Q: How does a binder grip a site made largely of loops, where glycine, alanine and proline offer backbone and small nonpolar surfaces but few large side chains to hold? The target is a cupin domain-containing protein from Bradyrhizobium, and the binder is a nanobody.

Target: MRQSLTLRAAIALAFTASAHIAFAEDAPKDNQGYTTPKTVVIDLGKEIPSMAGWQLRLRVLNIAPGGHIGLHNHKDRPAVVYFHQGTDAVTNEDGSSKTFHPGDTTAEGVSTVHWHKNTGDDAVVIYTADLIKVPAK

Starting nanobody: EVQLVESGGGLVQPGGSLTLSCAASGFTSSIDMMAWYRQAPGKKRELVAGVYEPGDKFYMDSVKGRFTISRDNAKNSVYLQMNSLRAEDTAVYYCAALGNSGTARFYWGQGTLVTVSS

The two are predicted to dock like this:
């Protein structure tokens, strides 16, 4: 019978409590398991002339279990968010984190720089509405 | 009924190779993403690799360069070619799929055991 002792001599490695700052290195820059299956937009210039150049966009966003949306900002793209399904851990650039659950809402704006991790075993489903600039032609 | 059926697990020596296969059935819409997860004893299940419907792929860092995921949309099948296997790759490997419905459902296979040992 194998001994399951994880006598990982590794425990003897000097665990200098170097307060290693891994916050920037832990934030992924890519997306994994992230899909956007539904999108609808309104060209705001047609509805509100002073909003020419802008669109109001609604998206459904999905994150697979263990997946993530990499570090991003909301400069010039303010958003309001409804969390429909799953457990979404949202980590700010400074390393602070909050977990959102079904029924939660939040708003994201010019000061928001963050990334998302699905920490559960079901898909995270997020509904988001944002304002975006119409791309130059 | 949606089903994901894995095959290809087994015992292999370090440095060896295995190919895992998974066939999906029962989906009424396209499958946004197919993926492989793994769970070693006493560890959290982790996302190993995924492939989106258009063909784009991603991998966890520890398997990049050793594992290759691929997908055959006509057969709703996903494959994981595992090369240069190491003891730490020992785990139960799960096929998974994310459906393309408005209320995304995430589906799991039953798992196939991969053991890498001398």
């Amino acid at each position: 019978m194998r001994q399951s002792l994880t006598l990982r001599a590794a425990i003897a490695l000097a665990f200098t409590a170097s307060a290693h700052i891994a916050f920037a290195e832990d934030a992924p820059k890519d997306n994994q398991g992230y899909t956007t299956p539904k999108t609808v937009v309104i060209d705001l210039g047609k509805e509100i002339p002073s909003m020419a150049g802008w669109q109001l966009r609604l998206r459904v966003l999905n994150i697979a279990p263990g997946g993530h949306i990499g570090l991003h900002n909301h400069k010039d793209r303010p958003a309001v968010v409804y969390f429909h399904q799953g457990t979404d851990a949202v980590t700010n650039e400074d390393g602070s984190s909050k977990t959102f659950h079904p029924g939660d809402t939040t708003a994201e704006g010019v000061s928001t720089v963050h990334w998302h991790k699905n920490t559960g075993d079901d898909a995270v489903v997020i509904y988001t509405a944002d304002l975006i600039k119409v791309p130059a032609k | 009924e949606v089903q994901l059926v894995e095959s290809g697990g087994g015992l292999v020596q370090p440095g060896g190779s295995l190919t895992l296969s998974c066939a999906a059935s029962g989906f009424t819409s396209s499958i946004d993403m197919m993926a492989w997860y793994r769970q070693a004893p006493g560890k959290k299940r982790e996302l190993v690799a995924g492939v989106y419907e258009p063909g784009d792929k991603f991998y966890m860092d520890s398997v990049k360069g050793r594992f290759t995921i691929s997908r055959d949309n006509a057969k709703n099948s996903v494959y994981l070619q595992m090369n240069s296997l190491r003891a730490e790759d020992t785990a139960v490997y799960y096929c998974a799929a994310l459906g393309n419905s408005g209320t995304a459902r995430f589906y799991w296979g039953q798992g196939t055991l991969v053991t890498v040992s001398s």

A: It can lay flat side chains on the loops and hydrogen-bond to their backbone. All structures and binding outcomes here are computed, not measured. Numbering is sequential along each chain, not by an antibody scheme.

In the binder's CDR2, Y52 rests on target G33 and T35 and hydrogen-bonds to the backbone of G33 and Y34, while F58 covers target Q32 and G33. CDR1's M33 also meets target G33. The binder's Y37, F106 and W108 gather around target P65. This design is the first reference.

Q: Is the Y59R variant a stronger binder than the reference?

A: No, it is predicted to be weaker. Y59 in CDR2 makes a backbone hydrogen bond to target Q32, whereas arginine only grazes that residue. The new side chain may shift the backbone, and an added contact between binder M33 and target A64 apparently does not compensate.

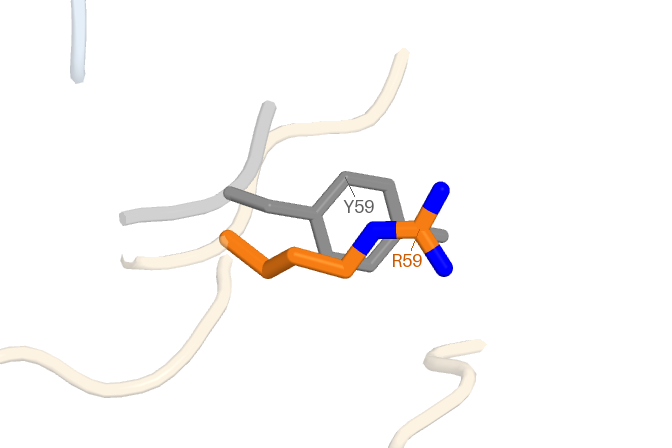
Close-up of Y59R, with the old side chain gray and the new one orange; target residues, otherwise blue, are too distant to appear. Throughout, dashed lines are the polar contacts of just the one model drawn; the text counts only contacts that most of the models share.

Q: Would ordering F58L+A104D give me a better binder?

A: No, a far worse one is predicted. F58 covers target Q32 and G33, and A104 in CDR3 makes a backbone hydrogen bond to target Q85. The variant has no reliable placement, so the lost ring and the added charge cannot be judged separately.

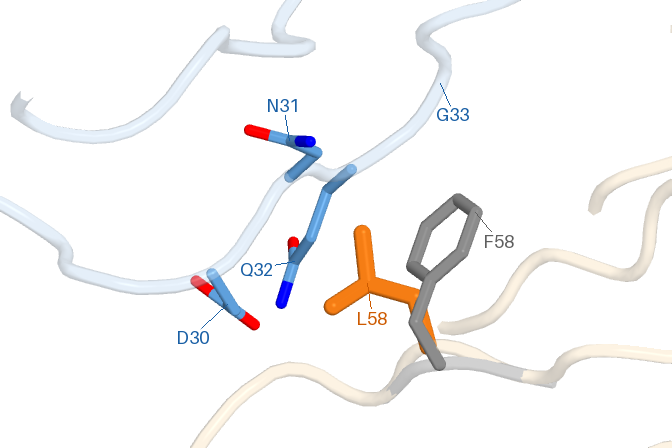
F58L beside target N31, Q32 and G33, with the variant laid onto the earlier pose.

Q: Assume L98Q+F106Y is introduced. Is binding predicted to drop?

A: Yes, steeply. In CDR3, L98 brushes target T35, N62 and A123, and F106 lies against target A64 and P65. Both replacements add polarity near a largely nonpolar patch, which may be the trouble, but the new contacts are uncertain.

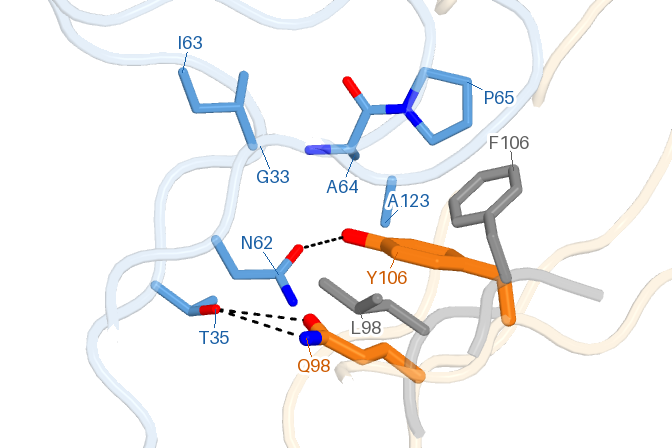
L98Q+F106Y with target T35, N62, A64, P65 and A123.

Q: How does F58Y+F106L look for binding?

A: Very poor, with predicted binding deteriorating sharply. It alters both the ring on target Q32 and G33 and the ring on target A64 and P65. No dependable pose emerges, and this pair alone cannot assign blame.

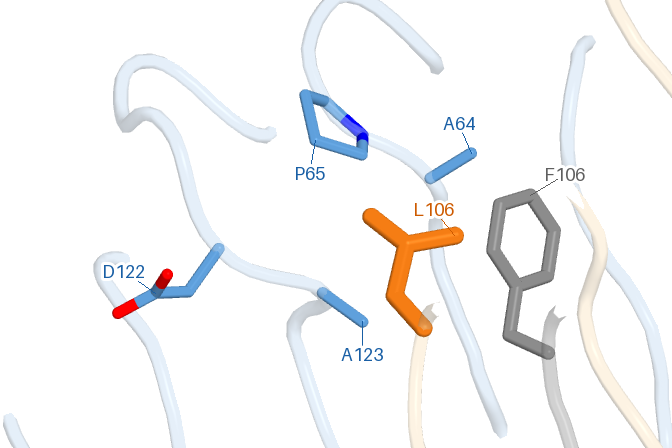
F106L with target A64, P65, D122 and A123.

Q: If we make T103R, do we lose affinity?

A: No, we are predicted to gain it, and this design becomes the reference. Neither threonine nor arginine at this CDR3 position keeps a steady hold on the target, so contacts do not explain the gain.

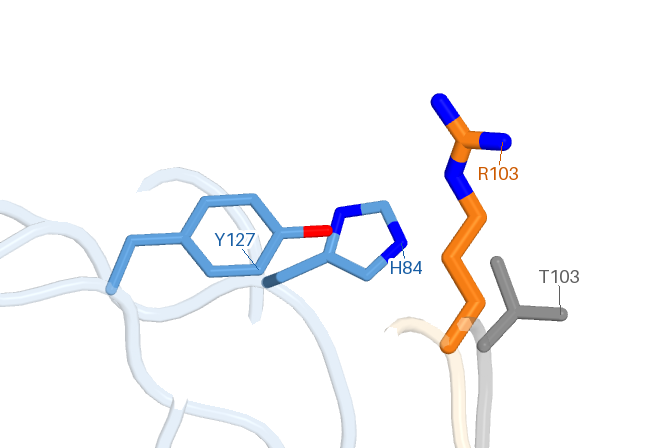
T103R with target H84 and Y127.

Q: Is F58Y alone a stronger binder than this reference?

A: No, it is modelled as far weaker, with no settled pose. Tyrosine adds only a hydroxyl to the ring lying on target Q32 and G33, which suggests that this spot poorly accommodates the extra size or polarity.

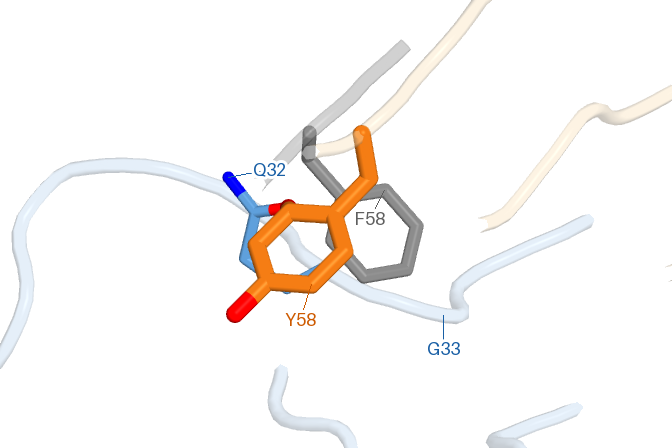
F58Y with target Q32 and G33.

Q: Would ordering G99H+F106V give me a better binder than I have now?

A: Yes, a better one is predicted. Where F106 lies on target A64 and P65, valine meets P65 and A123. Framework L47 gains contact with target G66, while binder A104 leaves target N62. The compact, branched valine may fit this patch better, but H99 could contribute too, although, like the glycine, it makes no lasting contact. Both replacements join T103R in the reference.

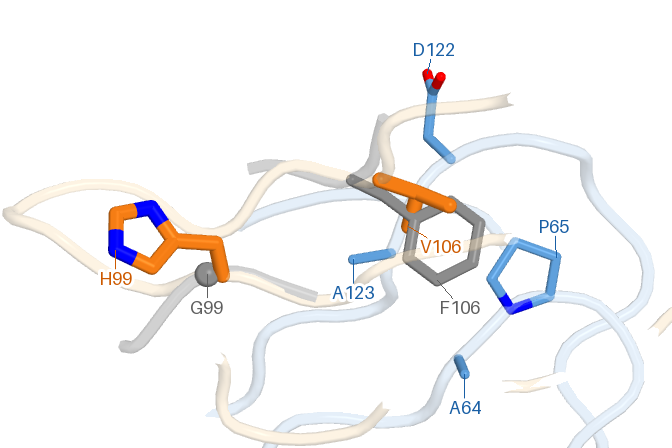
G99H+F106V with target A64, P65, D122 and A123.

Q: Assume F58Y is introduced on this new background. Is binding predicted to drop?

A: Yes, by a lot. Tyrosine still covers target Q32 and G33, and binder M33 gains target A64. However, Y52 loses its hydrogen bond to target G33, L47 leaves target G66, and the reference's salt bridge from framework R45 to target D121 breaks. The hydroxyl seems to disturb how the whole nanobody sits.

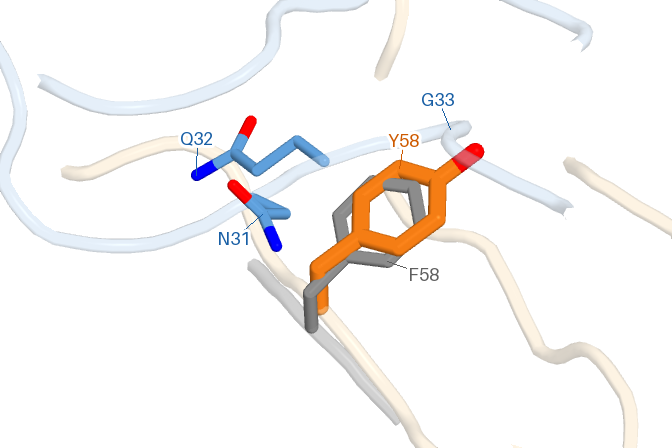
F58Y with target N31, Q32 and G33.

Q: How does N100P look for binding?

A: Unremarkable, with predicted binding about unchanged, so the reference stays. N100 in CDR3 only skims target P37 and N62. Proline settles against P37, but binder Y52 loses its hydrogen bond to target Y34, and the effects may cancel.

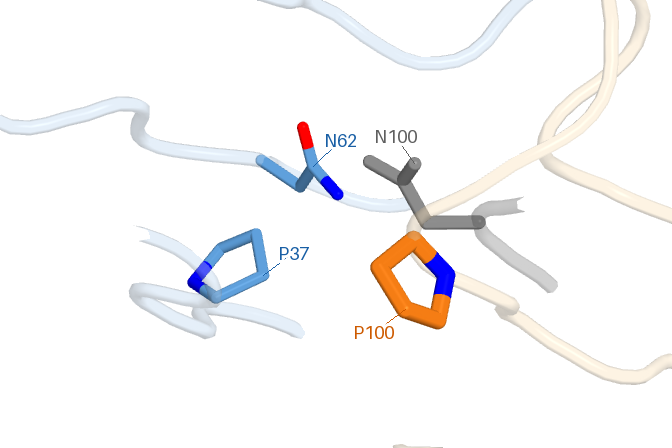
N100P with target P37 and N62.

Q: If we make F58Y+N100P, do we lose affinity?

A: Yes, predicted affinity falls heavily. The pose is too uncertain to tell whether the ring stays on target Q32 and G33 or the proline reaches P37. The single replacements point to F58Y as the likely cause.

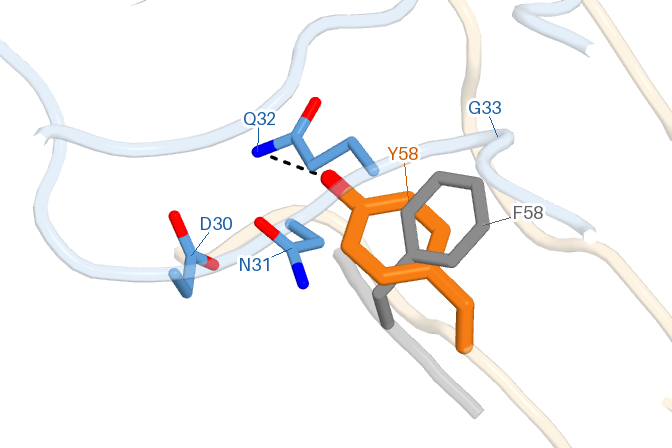
F58Y with target D30, N31, Q32 and G33.

Q: Is the Y52H variant a stronger binder than the reference?

A: No, it is computed to be weaker. Histidine keeps the packing against target G33 and T35 but lacks tyrosine's hydrogen bonds to the G33 and Y34 backbone, perhaps because it is shorter. Binder M33 also trades target G33 for A64, and the R45 salt bridge is lost.

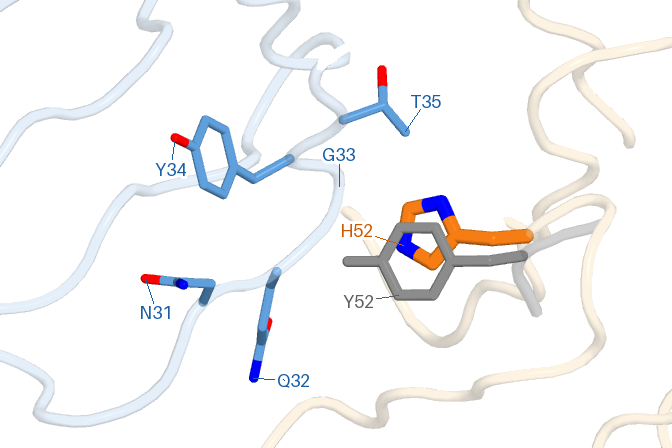
Y52H with target G33, Y34 and T35.

Q: Would ordering L98K give me a better binder?

A: No, a much worse one is expected. Leucine lightly touches target T35, N62, A64 and A123, none of which can balance a positive charge. Partly burying lysine there is plausibly costly, though the variant cannot be placed with confidence.

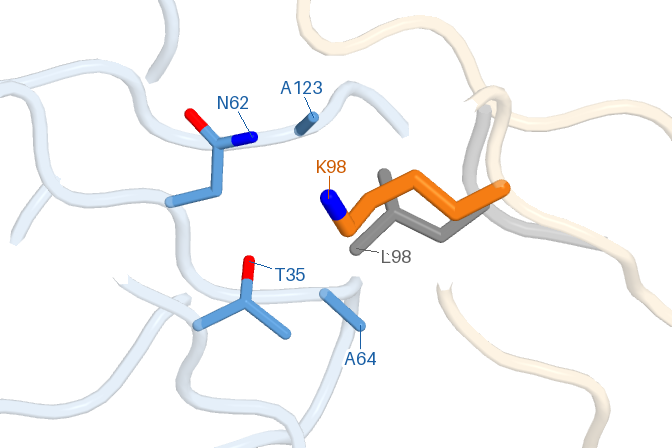
L98K with target T35, N62, A64 and A123, the variant overlaid on the earlier pose.

Q: Assume F58Y+G102V is introduced. Is binding predicted to drop?

A: Yes, severely. Unlike glycine, V102 in CDR3 engages the target, touching K38 and V60 and making a backbone hydrogen bond to Y127. Binder M33 and L98 gain target A64, and N100 hydrogen-bonds to target T35. Yet Y58 and M33 both leave target G33, and the R45 and L47 contacts vanish. F58Y could be masking any benefit from valine.

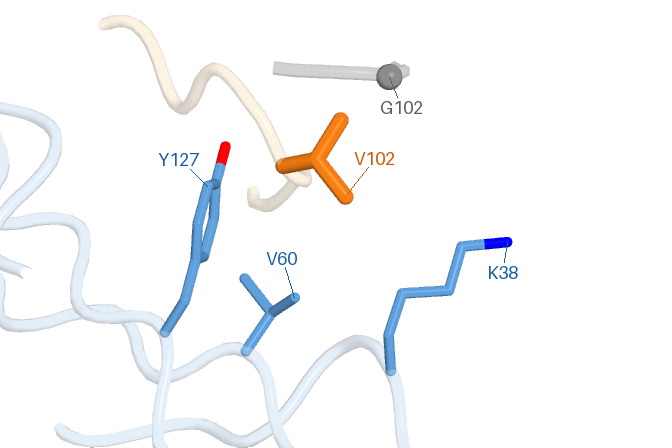
G102V with target K38, V60 and Y127, the old binder laid onto the new pose.

Q: How does F58T look for binding?

A: Poor; modelled binding deteriorates greatly. Threonine only brushes target N31, Q32 and G33, probably being too small to replace the ring. Binder L47 shifts from target G66 to Q32 and M33 gains target A64, while the R45 salt bridge and Y52's bond to target Y34 disappear.

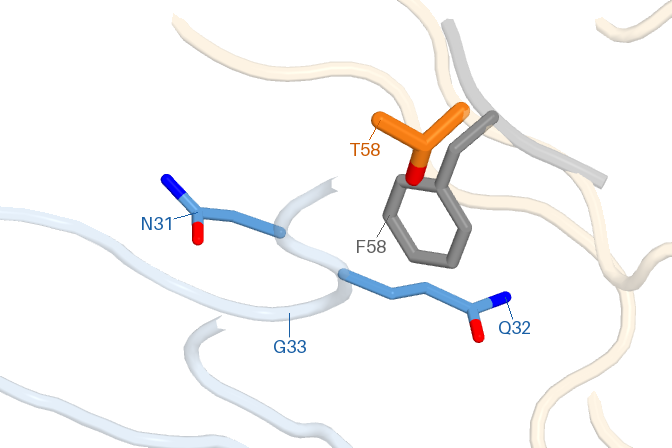
F58T with target N31, Q32 and G33.

Q: If we make D32F+F58Y, do we lose affinity?

A: Yes, a large fall is predicted. D32 in CDR1 hardly reaches target P37, whereas phenylalanine spreads over target G33, Y34 and T35. Y58 keeps only Q32. The other gains and losses match those of F58Y+G102V, suggesting that the shared tyrosine drives the rearrangement.

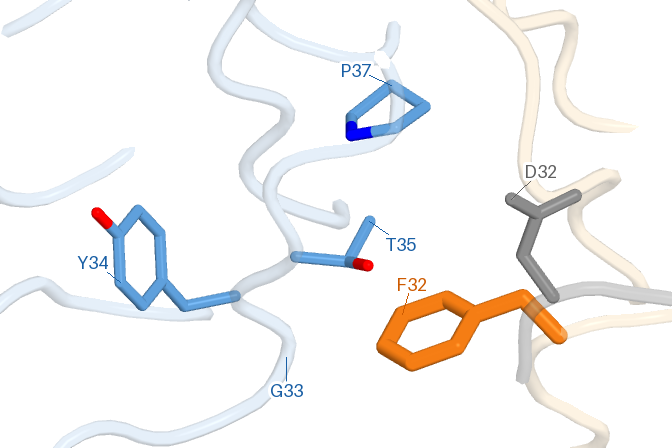
D32F with target G33, Y34, T35 and P37.

Q: Is the F58Y+L98I variant a stronger binder than the reference?

A: No, it is predicted to be far weaker. Isoleucine sits more firmly on target A64 than leucine does, M33 joins it there, and V106 gains target D122. But Y58 and Y52 both lose target G33, and L47 loses target G66. Isoleucine's own effect remains unknown.

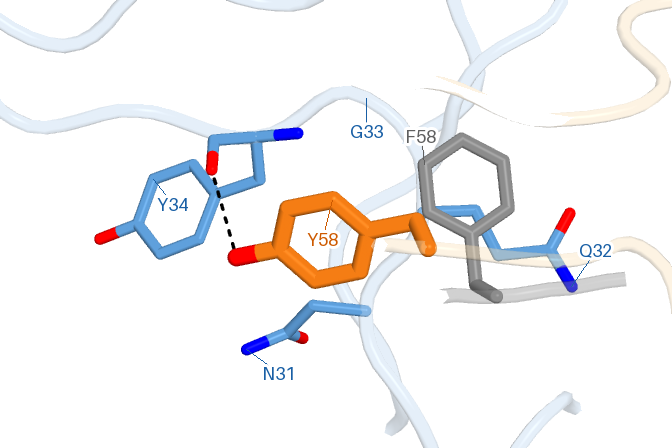
F58Y with target N31, Q32, G33 and Y34.

Q: Which design is best overall?

A: The one carrying G99H+T103R+F106V. It is predicted to bind far better than the start, and its interface is modelled with confidence.

Final nanobody: EVQLVESGGGLVQPGGSLTLSCAASGFTSSIDMMAWYRQAPGKKRELVAGVYEPGDKFYMDSVKGRFTISRDNAKNSVYLQMNSLRAEDTAVYYCAALHNSGRARVYWGQGTLVTVSS

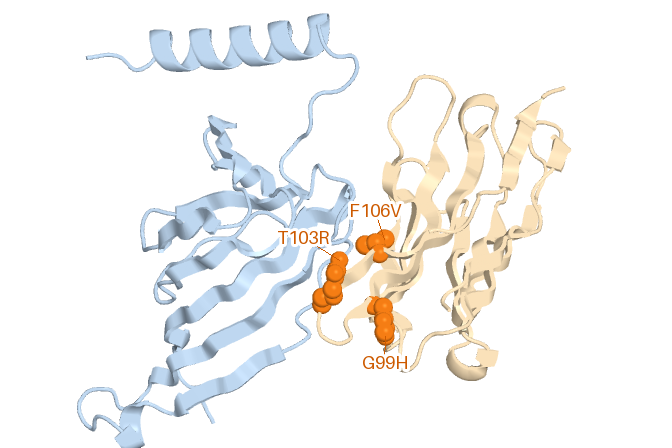
The whole final complex, with the target pale blue, the binder pale orange and the side chains of G99H+T103R+F106V as orange spheres.

Q: What does this target want from a binder?

A: Along target Q32 to T35, the predictions favor aromatic CDR2 residues: F58 as a plain nonpolar ring, Y52 for packing and hydrogen bonds to the backbone, and Y59 with its backbone bond to Q32. Binder M33 adds cover on target G33.

Around target P65, they favor the binder's Y37 and W108 with the compact, nonpolar V106. Further support comes from L47 on target G66, positively charged R45 paired with target D121, and A104's backbone bond to target Q85. R103 is favored for reasons the contacts do not show, and H99 and V106 are supported only as a pair.

The predictions argue against tyrosine or threonine at binder position 58, histidine at 52, arginine at 59 and lysine at 98. Above all they favor keeping F58, since extra contacts elsewhere never make up for replacing it in these designs.